Designing a minibinder against a TonB C-terminal domain-containing protein

An exposed strand edge poses a double chemical problem: its backbone needs hydrogen-bond partners, while the side chains beside it need a surface that fits them. The site on this TonB C-terminal domain-containing protein from a Flavobacteriales bacterium offered such an edge, along with nonpolar side chains, small polar ones and loops bearing lysine and tyrosine. Everything concluded here about structure and binding came from computed predictions, not measurements.

Target sequence: MNKLIITLFLIVPLVGLSQSSEELKFDELFTQLDTMPTYVDGEEALLQFFNENSSMKFIKKKKYGSLVSINFIVSKEGKVYEPKVLVSTTKEKGEEVKRLILLTHWEPGIRKGKKVNVSHNLVVNVE

Starting binder, 76 residues: EVRIAARRRALRAALRTLRELFGEFAEEFPSPSVRRYLRRLYRQGRAALERGRSVFVDPERIIRTARRLDEEEARQ

The binder laid its first helix across the target's sheet and paired a short strand, through the backbone of Val55 and Val57, with target Leu86 and Ser88. All changes below were made in the binder.

Variant 1. L11P altered a first-helix leucine with no steady target contact, and I63M a third-helix isoleucine resting on target Tyr64. Following these changes, the target was predicted to be bound far worse than by the starting design, which was retained. Pro11 reached target Leu86 and Met63 still met Tyr64, but the binder moved, and its Leu21 lost target Leu67. Proline lacks the amide hydrogen a helix needs, making it the likelier cause, although neither change was tested alone.

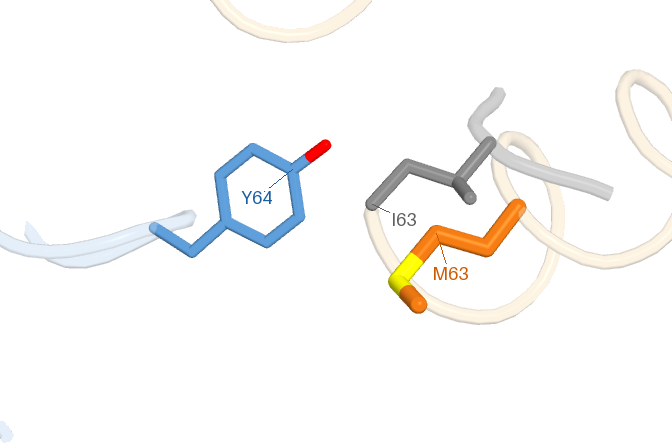
I63M beside target Tyr64, with the old side chain gray, the new one orange and target residues blue. Dashes in these pictures mark polar contacts in a single prediction; only those that persist from model to model count as bonds in the text.

Variant 2. E50A and R53A trimmed Glu50, a second-helix residue with no steady target contact, and Arg53, a loop residue that grazed target Leu86. With both made, modelled affinity was essentially preserved, and the starting design stayed. Neither alanine held a contact, suggesting that these charged side chains had contributed little.

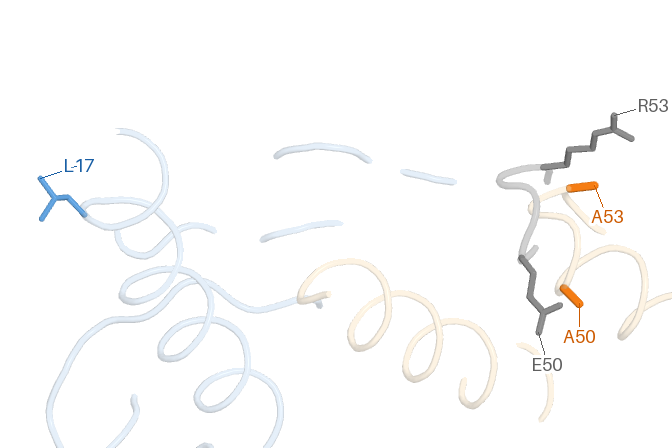
R53A and E50A, with target Leu17 drawn.

Variant 3. R9Q replaced a first-helix arginine that lay against target Phe30. The predicted interaction gained strength, and this became the best design so far. Gln9 rested on target Thr31 instead. A shorter, uncharged polar side chain may have suited this loop better, since a charge is costly to shield from water without a partner.

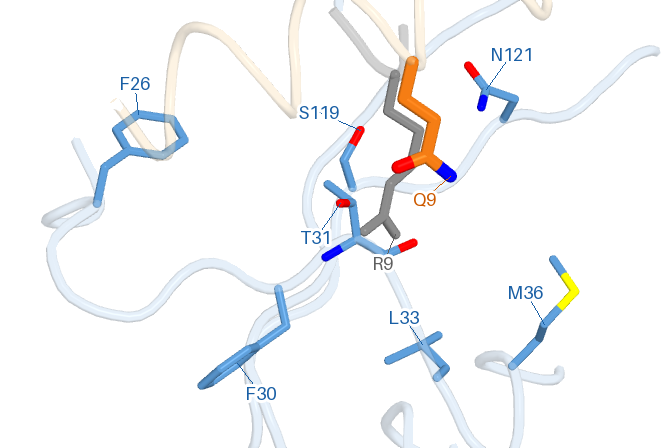
R9Q among target residues including Phe30, Thr31 and Asn121.

Variant 4. F25Y added a hydroxyl to the first-helix ring that leaned on target Tyr64. As a result, predicted affinity was neither gained nor lost, and the change was dropped. Tyr25 kept the contact, while the binder shifted and its Glu28 lost a salt bridge to target Lys63. The hydroxyl apparently offered no net benefit.

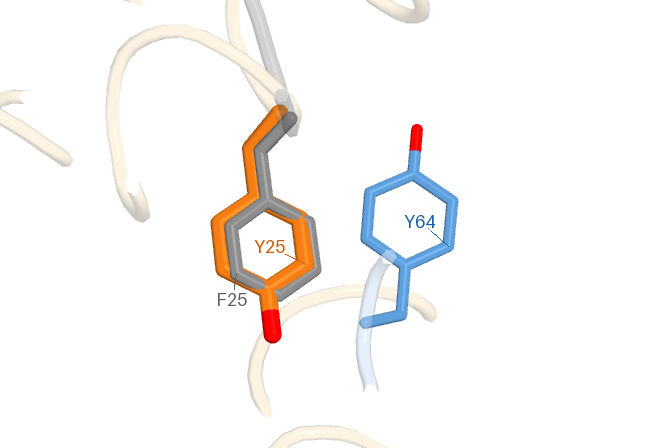
F25Y beside target Tyr64.

Variant 5. V2G removed a first-helix side chain touching target Leu29, and F56L replaced the strand residue lying over target Ser88, Thr90 and Lys91. Computed affinity afterward stood above that of the best design so far, so both changes were carried forward with R9Q. Gly2 only skimmed target Asp27 and Leu29, and Leu56 kept Ser88 and Thr90 but not Lys91. These reduced contacts did not explain the gain, and this variant alone could not assign it to either change.

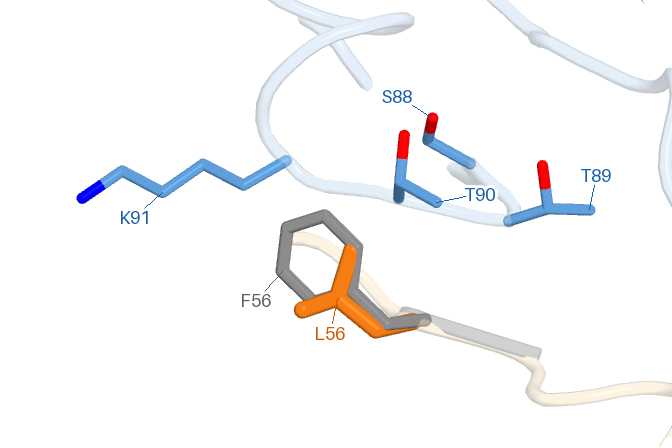
F56L with target Ser88, Thr89, Thr90 and Lys91.

Variant 6. F25I replaced the ring against target Tyr64, and P59V the third-helix proline against target Gly65 and Thr89. Following this pair, the target was expected to be bound about as well as before, and neither was kept. Ile25 still met Tyr64, Val59 only brushed Tyr64 and Thr89, and binder Gly52 gained a backbone hydrogen bond to target Lys84. Position 25 seemed not to require an aromatic ring.

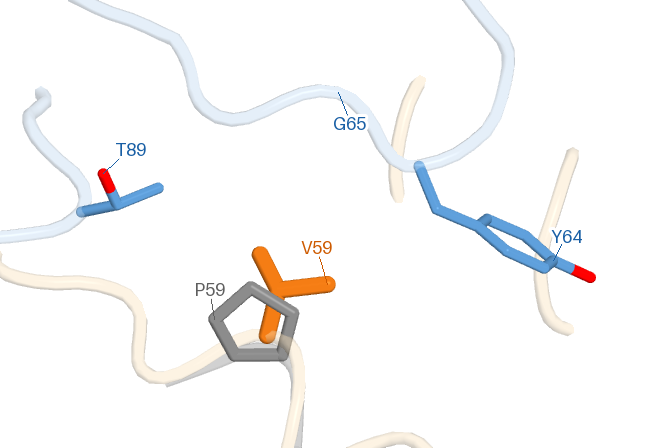
P59V near target Tyr64, Gly65 and Thr89.

Variant 7. A14M lengthened a first-helix alanine that sat on target Leu86. Where this change was made, predicted affinity fell steeply, and it was discarded. Met14 still touched Leu86, but the binder was displaced. The helix probably ran too close to the target's strand to admit a long side chain, even a flexible, nonpolar one.

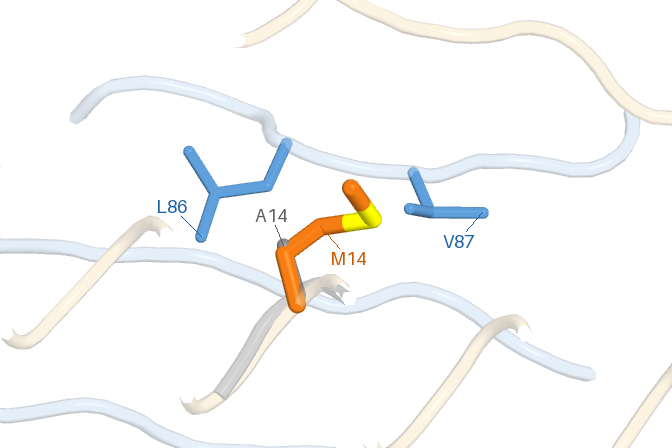
A14M with target Leu86 and Val87, the old binder laid onto the new pose.

Variant 8. A10H put an imidazole ring one helical turn earlier, where alanine met target Asn71. The modelled interaction lost strength against the best design so far, which remained in place. His10 hydrogen-bonded to Asn71 and reached target Leu86, yet the binder settled differently. The new bond presumably did not repay the cost of accommodating the ring.

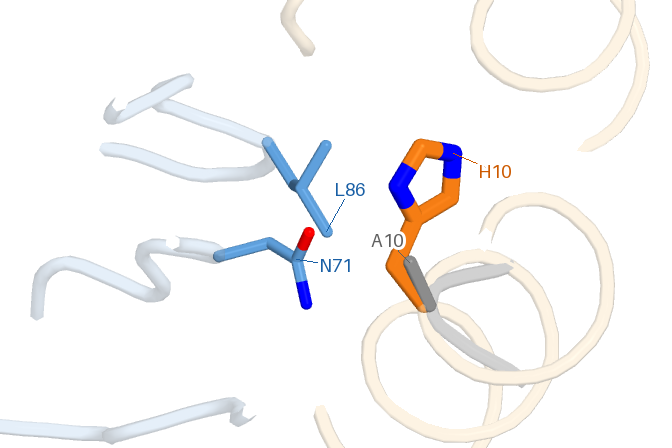
A10H with target Asn71 and Leu86, the old binder laid onto the new pose.

Variant 9. L56F restored the original ring where leucine touched target Ser88 and Thr90. As a result, computed affinity was neither appreciably gained nor lost, and Leu56 stayed. Phe56 kept both contacts and recovered target Lys91. Since undoing F56L cost little, V2G became the more plausible source of the gain in variant 5.

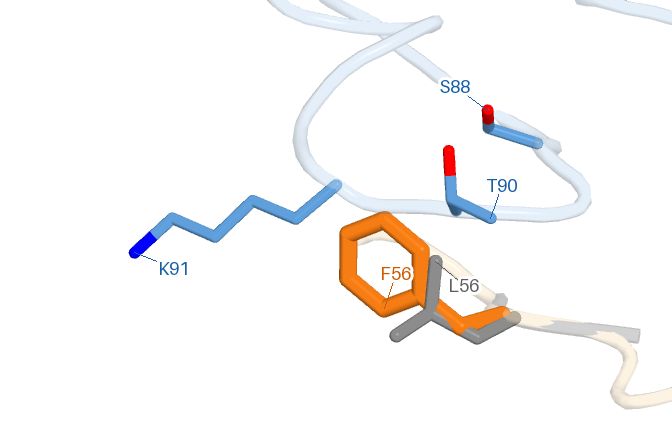
L56F with target Ser88, Thr90 and Lys91.

Variant 10. A5D introduced a negative charge at a first-helix position that grazed target Thr31. Predicted affinity afterward stood level with that of the best design so far, and the change was not adopted. Asp5 made the same glancing contact, so its carboxylate could probably remain in water.

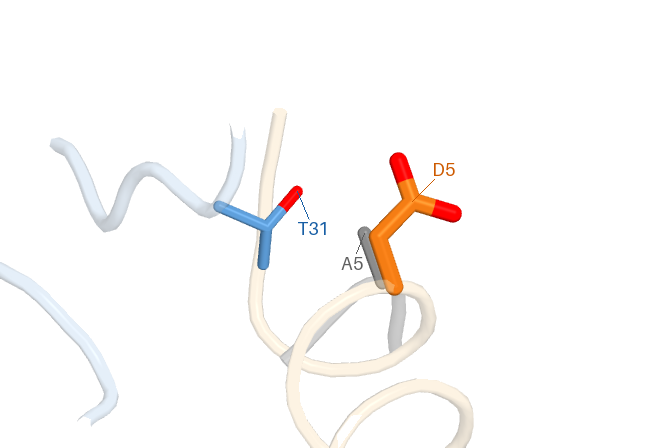
A5D near target Thr31.

Variant 11. E24I exchanged a first-helix glutamate, in light contact with target Lys62 and Tyr64, for a branched hydrocarbon. Following this change, the target was predicted to be bound worse, and Glu24 was retained. Ile24 lay against Tyr64, but that contact may not have offset the loss of a negative charge beside a lysine-rich loop.

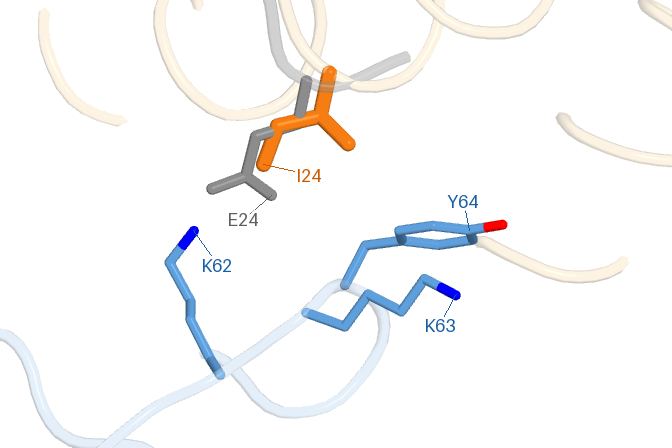
E24I with target Lys62, Lys63 and Tyr64.

Variant 12. L56Y offered a phenol in place of the strand leucine over target Ser88 and Thr90. Where it was made, expected affinity held steady, and the best design so far was unchanged. Like phenylalanine, Tyr56 added target Lys91 to those two contacts, again suggesting that reaching this lysine was worth little.

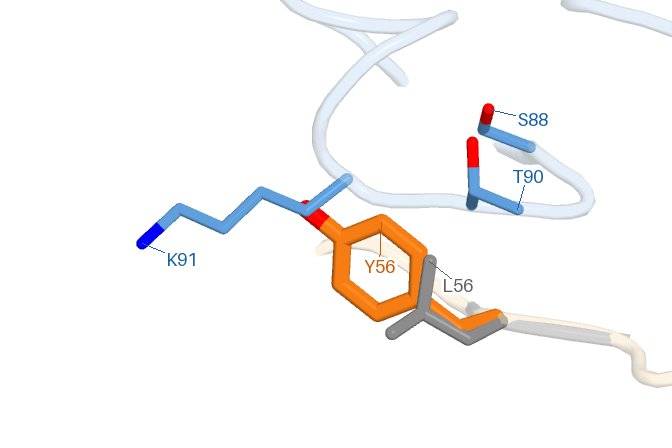
L56Y with target Ser88, Thr90 and Lys91.

Variant 13. A14G and T17A shrank two first-helix residues that rested on target Leu86 and Leu67, respectively. The predicted interaction kept roughly its strength, and the pair was not taken forward. Gly14 skimmed target Leu86 and Val87, while Ala17 met Leu67 and Val87. Binder Arg3 also gained contact with target Leu29, and Glu20 and Glu24 with target Lys62. This face of the helix apparently tolerated less bulk, perhaps helped by those added contacts.

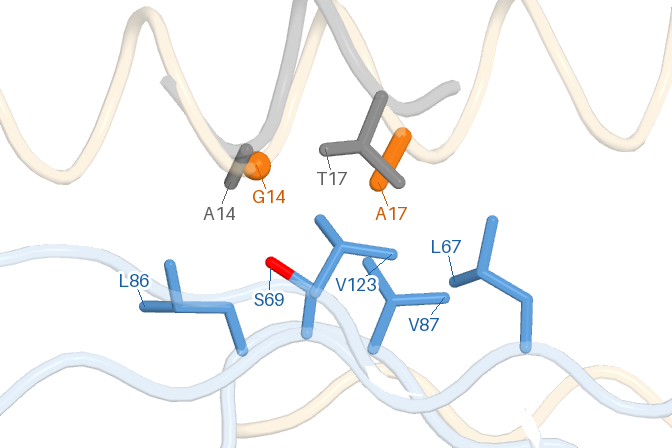
T17A and A14G with target Leu67, Ser69, Leu86, Val87 and Val123.

Variant 14. A6L enlarged the first-helix alanine that touched target Leu29. As a result, some modelled affinity was lost, and Ala6 stayed. Leu6 kept Leu29 and also reached target Ser119. Pairing two leucines might look attractive, but the larger side chain probably crowded this end of the helix.

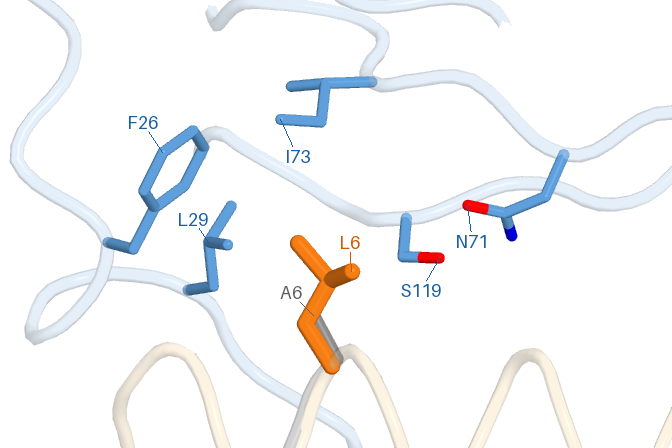
A6L among target residues including Phe26, Leu29 and Ser119, the old binder laid onto the new pose.

Variant 15. A14F and T17L enlarged the two residues facing target Leu86 and Leu67. Predicted affinity afterward stood far below that of the best design so far, and both were rejected. No reliable bound arrangement emerged, so new contacts could not be read. Crowding at position 14 would agree with variant 7, though Leu17 may have shared the blame.

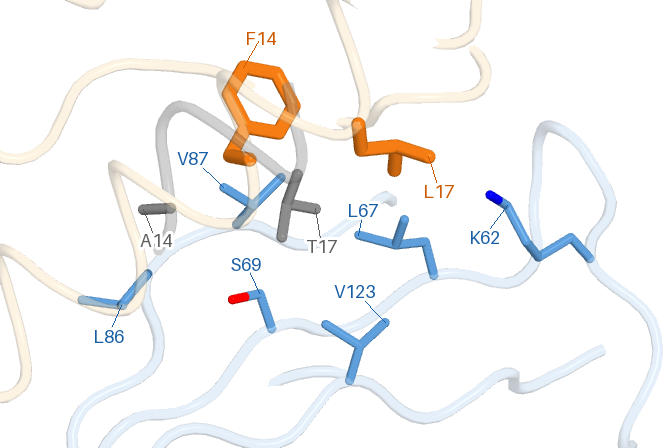
A14F and T17L near target Leu67, Leu86 and Val87, the variant laid onto the earlier design's pose.

Variant 16. A6E placed a carboxylate where alanine met target Leu29. Following this change, the target was expected to be bound far worse, and it was set aside. Glu6 touched target Ser119 instead, the binder moved, and its Gln9 lost target Thr31. As with leucine, size was a likely problem, here perhaps compounded by a charge near a nonpolar surface.

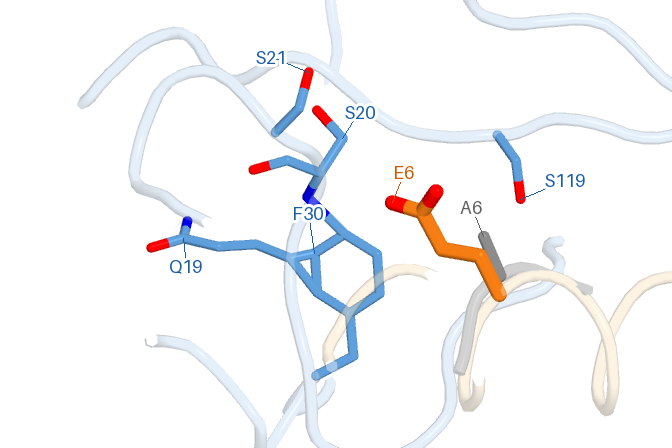
A6E with target residues including Phe30 and Ser119, the old binder laid onto the new pose.

Variant 17. E24D shortened the acid that brushed target Lys62 and Tyr64, while R53M replaced the loop arginine grazing target Leu86. With both made, computed affinity slipped, and neither was kept. Asp24 formed a salt bridge with Lys62 and met Tyr64, and Met53 still only grazed Leu86. The binder shifted, bringing its Thr17 against target Ser69 and Val87. The added contacts did not account for the loss. Aspartate favors helices less than glutamate does, as does isoleucine to some degree, but its effect was not isolated.

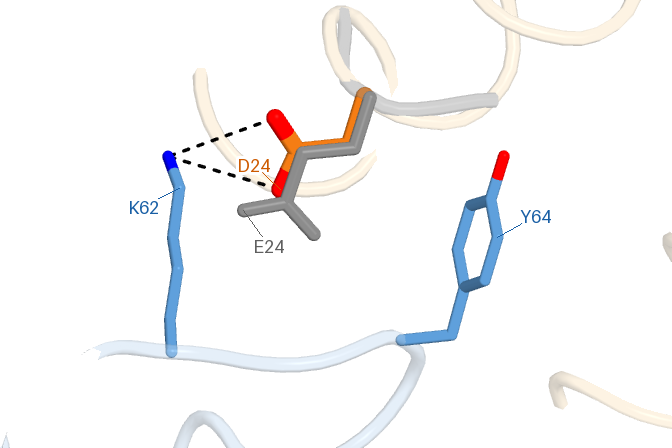
E24D with target Lys62 and Tyr64, the old binder laid onto the new pose.

Variant 18. F25V shrank the residue on target Tyr64, and L56Y enlarged the one over target Ser88 and Thr90. The modelled interaction kept about the strength of the best design so far, which was retained. Val25 still met Tyr64, and Tyr56 again reached target Lys91. Binder Arg3 took over from Ala6 in touching target Leu29, Thr17 gained target Ser69 and Val87, and Glu28 lost its hydrogen bond to Tyr64. Both changed positions again appeared permissive.

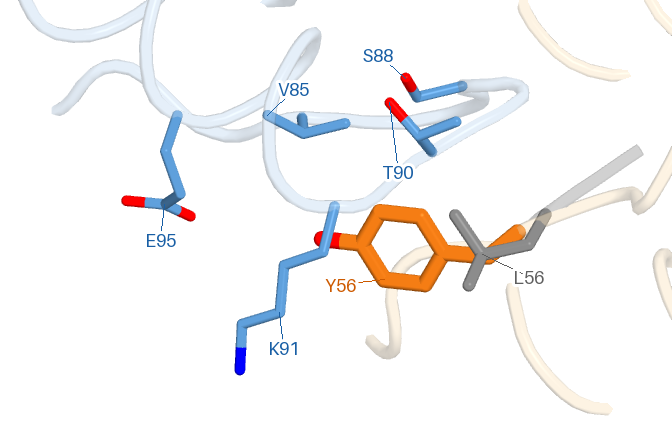
L56Y with target Val85, Ser88, Thr90, Lys91 and Glu95.

The best design overall was variant 5, carrying V2G, R9Q and F56L. It was predicted to bind better than the starting design, with a confidently modelled interface.

Final sequence: EGRIAARRQALRAALRTLRELFGEFAEEFPSPSVRRYLRRLYRQGRAALERGRSVLVDPERIIRTARRLDEEEARQ

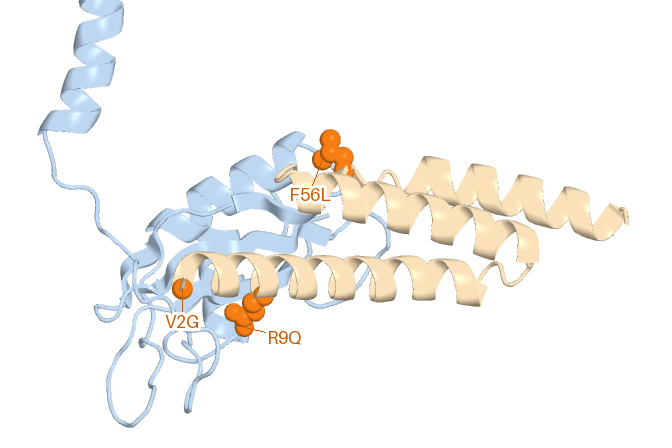
The final complex, with the target pale blue, the binder pale orange and side chains that differ from the start shown as orange spheres.

The predictions favored a binder whose first helix could lie close to the target. That meant alanine at binder positions 6, 10 and 14, facing target Leu29, Asn71 and Leu86, with glycine at 14 tolerated alongside Ala17. They also favored glutamine over arginine at 9, near target Thr31, glutamate at 24, beside the lysine-rich loop, and, less certainly, glycine at 2.

The rest of the modelled interface included the backbone pairing of Val55 and Val57 with target Leu86 and Ser88, and the nonpolar contacts of Leu18 and Leu49 with target Val87 and Leu86; none of these binder residues was varied. Position 25 met target Tyr64 with aromatic or branched nonpolar side chains, and position 56 accepted leucine, phenylalanine or tyrosine. The predictions argued against larger side chains at 6, 10 and 14, especially glutamate at 6 and methionine at 14, and probably against proline within the first helix. An extra contact, hydrogen bond or salt bridge was not in itself a sign of better predicted binding.